# Minibinder substitutions against a methyltransferase type 11 domain-containing protein

Target, a methyltransferase type 11 domain-containing protein from Cyanophyceae: MLSSLSALPVHLYRCLSCGQEGLNLPPGREPGAAADRVYCPRCGQIYPITAFGAVDFLAAARDLPLTPAQAIAHLPGFAWGYDRLWRPWALSLLSGERFGSEREGQLLAELVGEADPVLDLGTAGGYWSRLLLARDPQRTVIGLDNATGVLAEAAQQAQPHWQRYSLVRARAEQLPLASGAFGAVISGATLNEVPLDPCLREVARVLKPGGVFVSMHSQQVQGWGQRVQQLLEATGLRFFSADQLRWHFAQVGLRLERYLSFGWVAFVQAVRL

Starting binder: MSEEKREVLEIIEEAKEAARRAAEKKGVEGYPALALEHQLSFLEAFVNSLPDDDPHFDYIYNFVKELKEIIEEN

A model of the two together, with the target as the first chain:
Amino acid sequence: MLSSLSALPVHLYRCLSCGQEGLNLPPGREPGAAADRVYCPRCGQIYPITAFGAVDFLAAARDLPLTPAQAIAHLPGFAWGYDRLWRPWALSLLSGERFGSEREGQLLAELVGEADPVLDLGTAGGYWSRLLLARDPQRTVIGLDNATGVLAEAAQQAQPHWQRYSLVRARAEQLPLASGAFGAVISGATLNEVPLDPCLREVARVLKPGGVFVSMHSQQVQGWGQRVQQLLEATGLRFFSADQLRWHFAQVGLRLERYLSFGWVAFVQAVRL
Amino acid sequence: MSEEKREVLEIIEEAKEAARRAAEKKGVEGYPALALEHQLSFLEAFVNSLPDDDPHFDYIYNFVKELKEIIEEN
């Protein structure tokens, strides 16, 4: 299993029903035994744990409508193919530079620094989480995504780091995570897929003061690439310029510190004020 | 395989060929077209993994067809 139940960071969870910060595991369990749920000690709301160890904060929202892009992410095999066939090549291809996983991991680790715990917003197959966990044995990460298929793949890939990596299924605009709890939030390509302002408000809420937001996303481009982005916008994706992101960050108390442009992609570092 | 699945795989291959041609024509500036070709290769592998009656084939077909047209116009 991805995580031992004694390793679940339930003190970092927030009840979506009543707002209680800190959830519990069921009493009377032997240490290290698998549990199938967490619960809110204030209101009694129950959140199941999936067979692969993710805490599912969306279980009661069964069969929600998805955009076409989101629906594809839930299909069998997509998460496996994305993580193994596309993601290792994506940055080199989109940047037009030699940008393999070693360079990506080094840059990510530099931008995150020693911040802990880390929330991986839109963790997908867990690629960014694994890059951080491999480089720092003291790092702890919560991976968050709304798609069951990608979280199952993240759990399968996390075996070397299972004690320091846990998973939640949730929406980015309503994080089941405590205010001021995280030293960093990282987001590898998720900002193009989510409602930006609600998600940024939640990012700012869960960050400690002085905590960092590190993101990689597809940035607005000109020319024929702009036409490709217009096609992708019909699927629900959004693309932003540096100035647009700086403005949106400022609205929620995030100060943009670094904007690093590599062809069609950008890495950003912002600090919660 | 179903007719719908075969049509999707065919339009993906045509779009991949269009992306390769665009990359050759543009030289160094053709690198984004190579990225599209690789994304299409991933999509092709994914489509091959789907059941023959998957309900997403029409959506995927129309998306790839429009993408191919964009690539070819530039």

Nothing here was measured in the lab; all structures and binding effects are computational predictions.

## Binder helix 2 and the following loop

The first trial, F42->E, comes out behind the starting design in the prediction. On binder helix 2, F42 rests against the target's F78, G81, Y82 and W86, while the glutamate variant has no reliable bound model. A charge probably suits this aromatic patch poorly. The start remains the working design.

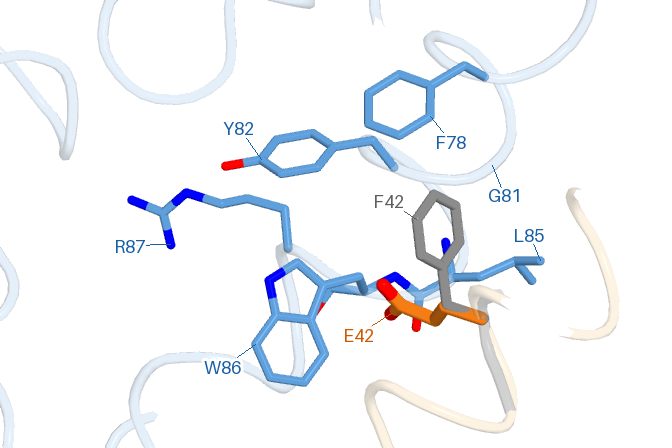
F42->E laid onto the earlier pose, with the old side chain gray, the new one orange, and target residues including F78, Y82 and W86 blue. Only one of the repeated predictions is pictured each time, with dashes for its possible hydrogen bonds; a bond that most other predictions lack is treated as absent in the text.

D54->L also falls behind. This loop aspartate only grazes target L75, and the variant cannot be placed with confidence. Leucine might seem a natural partner for L75, so the contacts leave the result unexplained.

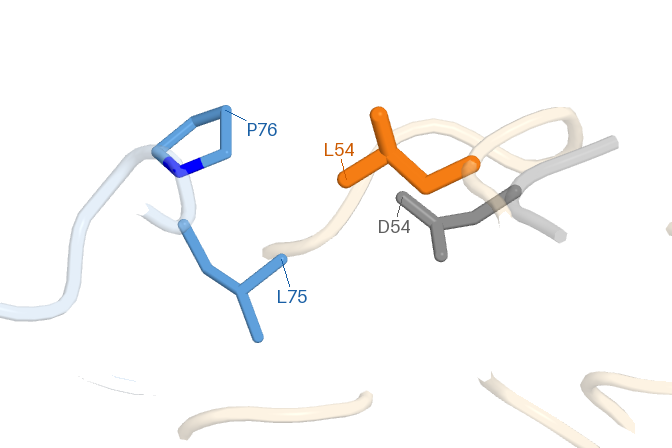
D54->L near target L75 and P76.

## The contact faces of helices 2 and 3

With F63->E + E73->V, the binder comes out behind. On helix 3, F63 lies against target L231, L232 and T235, and E73 forms a salt bridge with target R227. The new pose is uncertain, but either charging a nonpolar contact or removing the ion pair could be responsible.

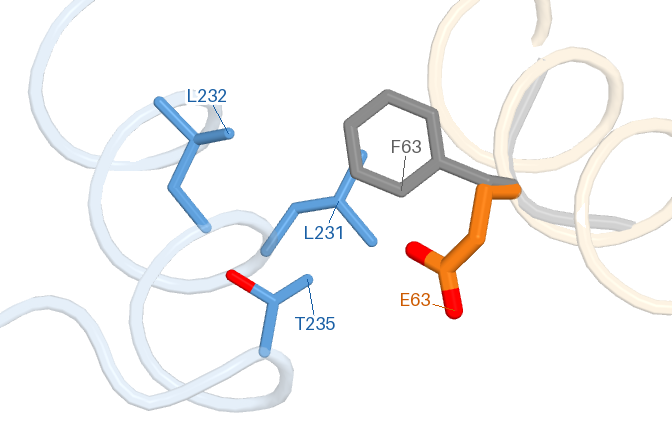
F63->E laid onto the earlier pose, beside target L231, L232 and T235.

The prediction puts H38->P behind as well. H38 touches target W86 and L93 from within helix 2. No dependable pose emerges for the variant; proline lacks a backbone amide hydrogen and may disrupt the helix.

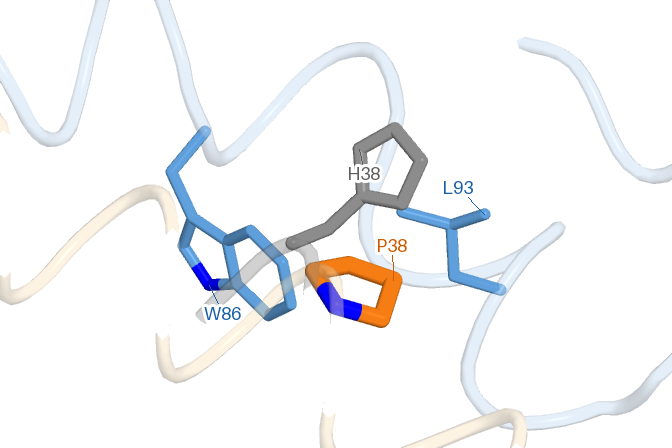
H38->P beside target W86 and L93.

A35->M + E66->W lands far behind. In the working design, A35 meets target L93 and E66 meets target L231. Both substitutions add bulk, but with two changes and no trustworthy pose, neither can be singled out.

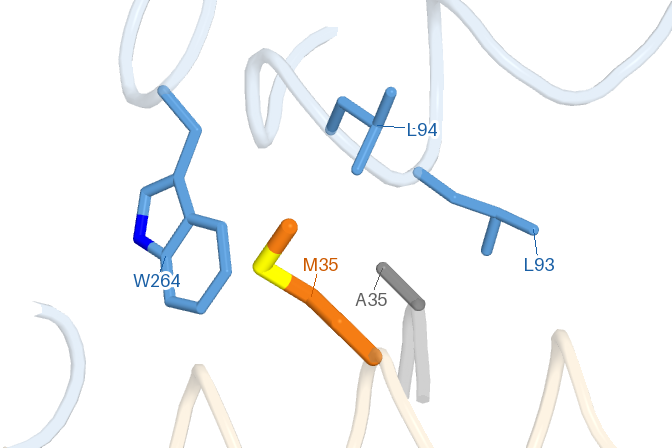
A35->M with target L93, L94 and W264.

A35->K + F42->Y trails the working design, again without a reliable pose. It puts a charge near target L93 and adds a hydroxyl to the ring facing target Y82 and W86. Either polar group could be costly to bury.

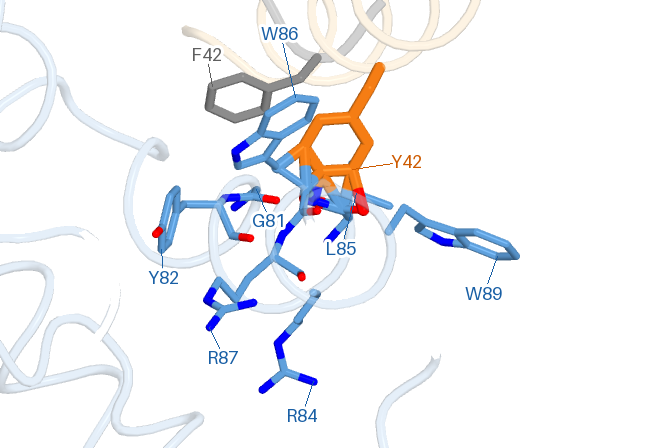
F42->Y among target residues including Y82, L85 and W86.

A35->F comes out ahead in the prediction and becomes the working design. Where alanine reaches only target L93, phenylalanine lies against W86, A90 and L94, suggesting that the ring covers this hydrophobic surface more fully. Nearby contacts shift too: binder L34 takes over from H38 on target L93, and binder K26 and A33 lose touch with target W224.

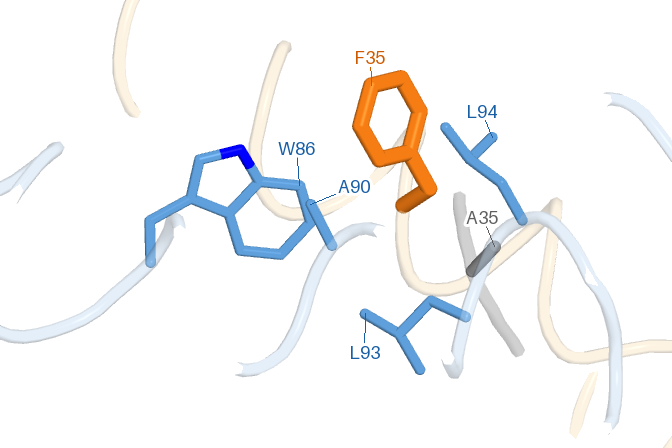
A35->F with target W86, A90, L93 and L94.

## Around target L75, G96 and W224

F46->Y comes out about level and is not kept. At this point F46, on helix 2, contacts target L75, while tyrosine also reaches A71 and I72. The wider contact brings no clear predicted benefit.

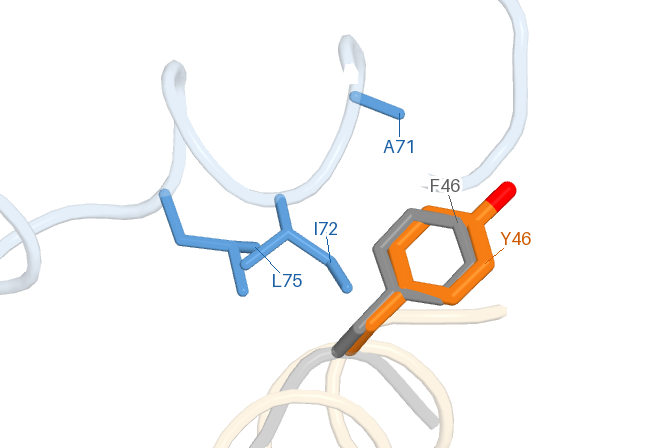
F46->Y beside target A71, I72 and L75.

V28->L drops far behind in the prediction. V28, early in helix 2, merely brushes target G96, and the leucine variant has no convincing bound arrangement. So slight a contact does not explain so large a loss.

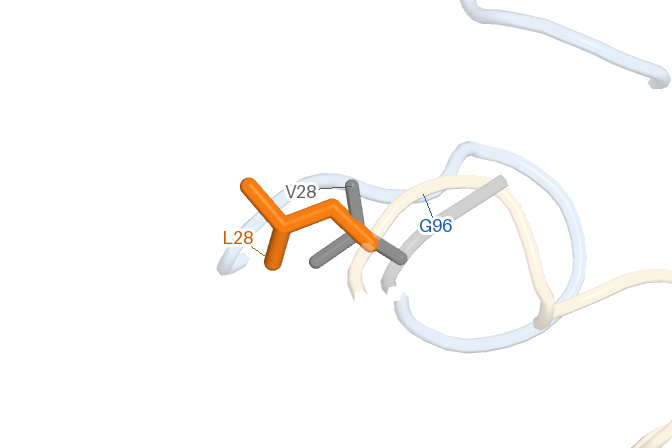
V28->L laid onto the earlier pose, near target G96.

N74->A moves ahead and joins A35->F in the working design. The binder's C-terminal residue touches target W224 both before and after, and binder F35 now reaches target L93 as well. A small nonpolar group may suit the tryptophan ring better than an amide does.

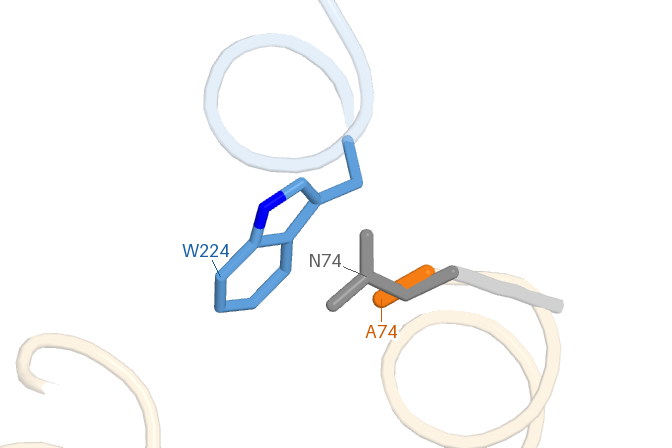
N74->A against target W224.

## Along target L93, W86 and L75

The pair L34->V + E66->R comes out behind. Both contacts survive, position 34 with target L93 and position 66 with target L231, so they offer no explanation. Valine's lower helix propensity and the charge reversal are both possible causes.

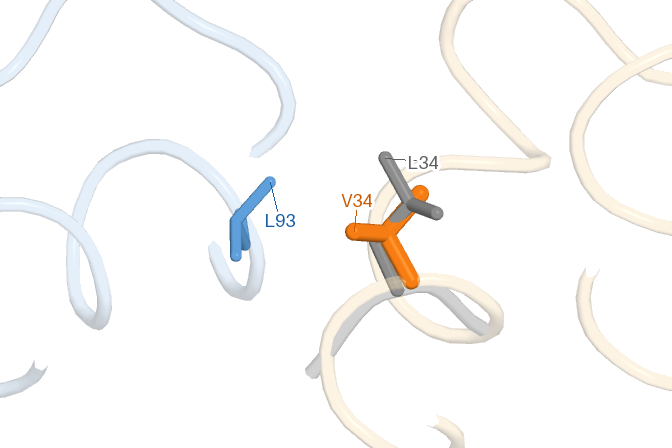
L34->V beside target L93.

For F46->L, the prediction is roughly a tie, and phenylalanine stays. F46 now touches target A71 and L75, whereas leucine keeps only L75. This site appears to accept a sizeable hydrophobic side chain with or without a ring.

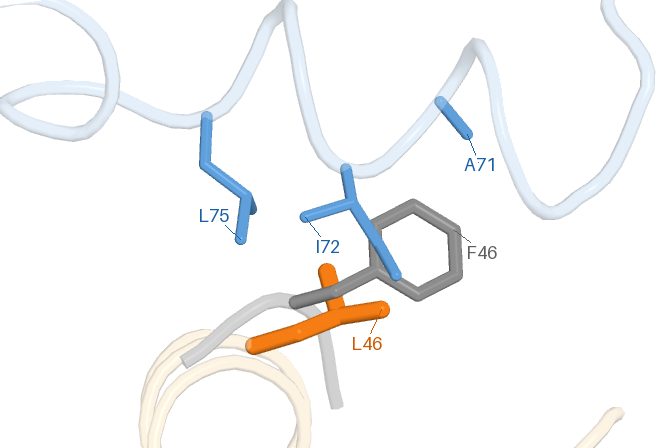
F46->L with target A71, I72 and L75.

E29->D + H38->I also finishes about even and is not carried forward. Either acid at position 29 only skims target W224, and isoleucine preserves histidine's contact with target W86. The imidazole ring therefore seems dispensable.

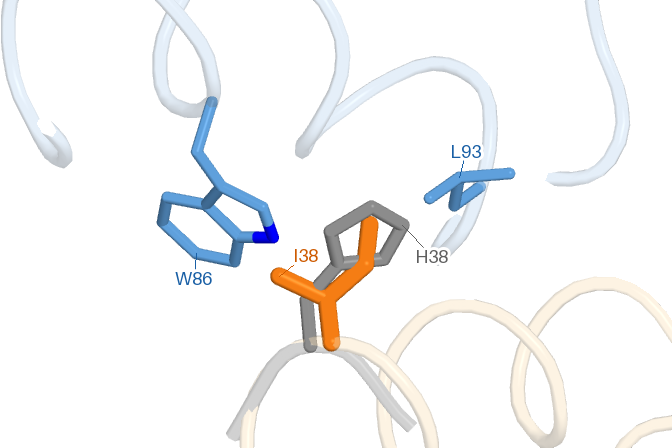
H38->I near target W86 and L93.

F46->Y + I60->Y comes out far ahead in the prediction, and both substitutions enter the working design. Y46 retains the contacts with target A71 and L75. On helix 3, I60 has no consistent target partner, but the longer tyrosine reaches P68 and I72. Elsewhere, binder L43 gains target L75, binder H56 gains target P68, and binder F42 trades target F78 for A79.

Since F46->Y alone is level in an earlier trial, the new aromatic contact at position 60 is a plausible explanation. I60->Y is never tried alone, however, so the gain may need both.

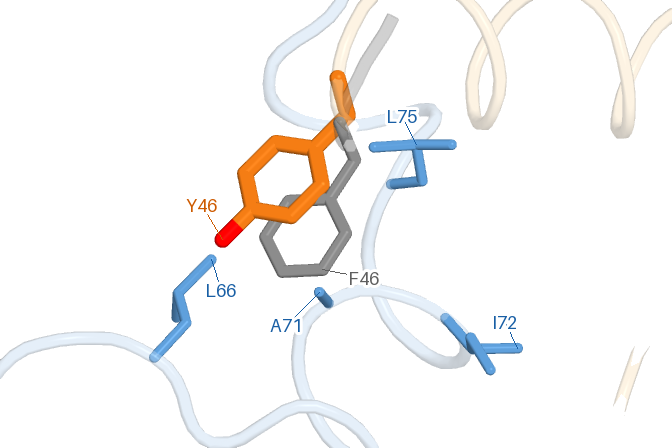
F46->Y with target L66, A71, I72 and L75.

## Around target R227, W86 and L231

E73->D leaves the prediction essentially level, so glutamate is retained. Both acids form the salt bridge with target R227, whose flexible side chain can presumably accommodate either length.

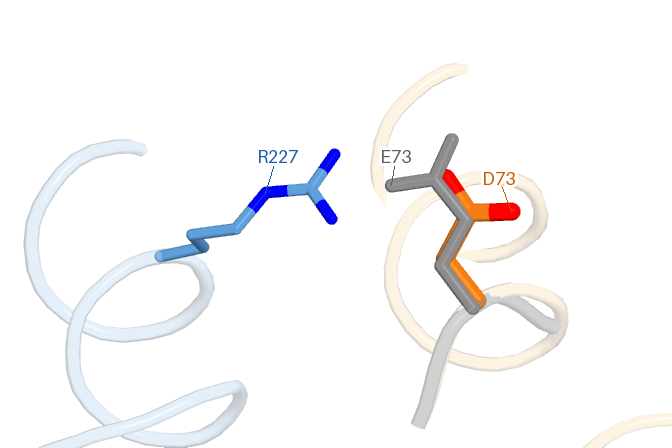
E73->D beside target R227.

H38->V + Q39->L puts the binder far behind. Valine still touches target W86, but leucine loses glutamine's light contacts with target L75, P76 and W86. Binder F42 returns from target A79 to F78, while binder L43 and H56 lose target L75 and P68, respectively. The binder may be seated differently. The earlier tolerance of isoleucine at 38 casts suspicion on Q39->L, though this trial cannot separate the two.

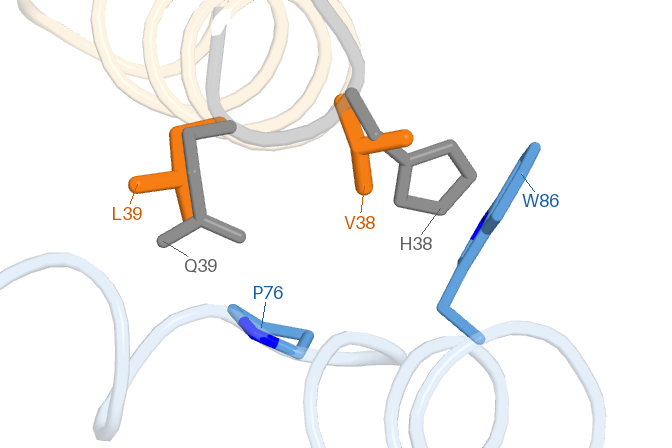
H38->V + Q39->L with target P76 and W86.

E66->M comes out far behind in the prediction, although methionine keeps the contact with target L231. Binder L43 and H56 again lose target L75 and P68, and binder F42 leaves target A79 for I72 and F78. The local contact does not account for the loss, which may reflect a broader shift across the interface.

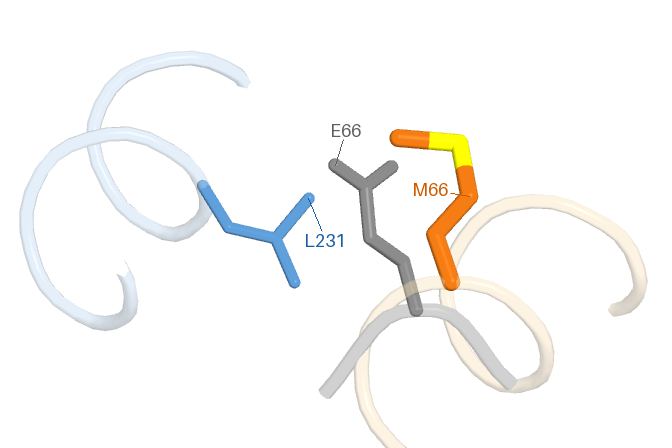
E66->M against target L231.

## What this target wants from a binder

The best design overall carries A35->F + F46->Y + I60->Y + N74->A. It comes out far ahead of the start in the prediction, with a confidently modelled interface.

Its sequence: MSEEKREVLEIIEEAKEAARRAAEKKGVEGYPALFLEHQLSFLEAYVNSLPDDDPHFDYYYNFVKELKEIIEEA

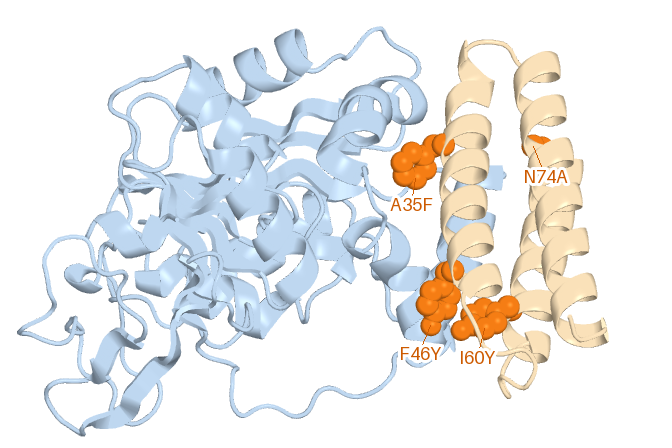
The final complex, with the target pale blue, the binder pale orange, and side chains that differ from the start as orange spheres.

The predictions favor a broad hydrophobic face rich in aromatic rings. On binder helix 2, that means phenylalanine at 35 against target W86, A90, L93 and L94, and at 42 against target L75, A79, Y82 and W86. Tyrosines at 46 and 60 are favored as a pair, covering target P68, A71, I72 and L75, although phenylalanine, leucine and tyrosine fare alike when 46 is varied alone.

On helix 3, the nonpolar F63, L67 and I70 cover the patch around target V228 and L231, while either acid at 73 pairs with target R227. Binder P32, A33 and L36 meet target W224, where alanine at 74 is favored over asparagine.

The predictions argue against glutamate at 42, proline at 38 and leucine at 28 or 54, even though those last two positions hardly reach the target. They also favor keeping E66, since every variant that replaces it falls behind. On the weaker evidence of paired substitutions, Q39 and F63 are best left in place too.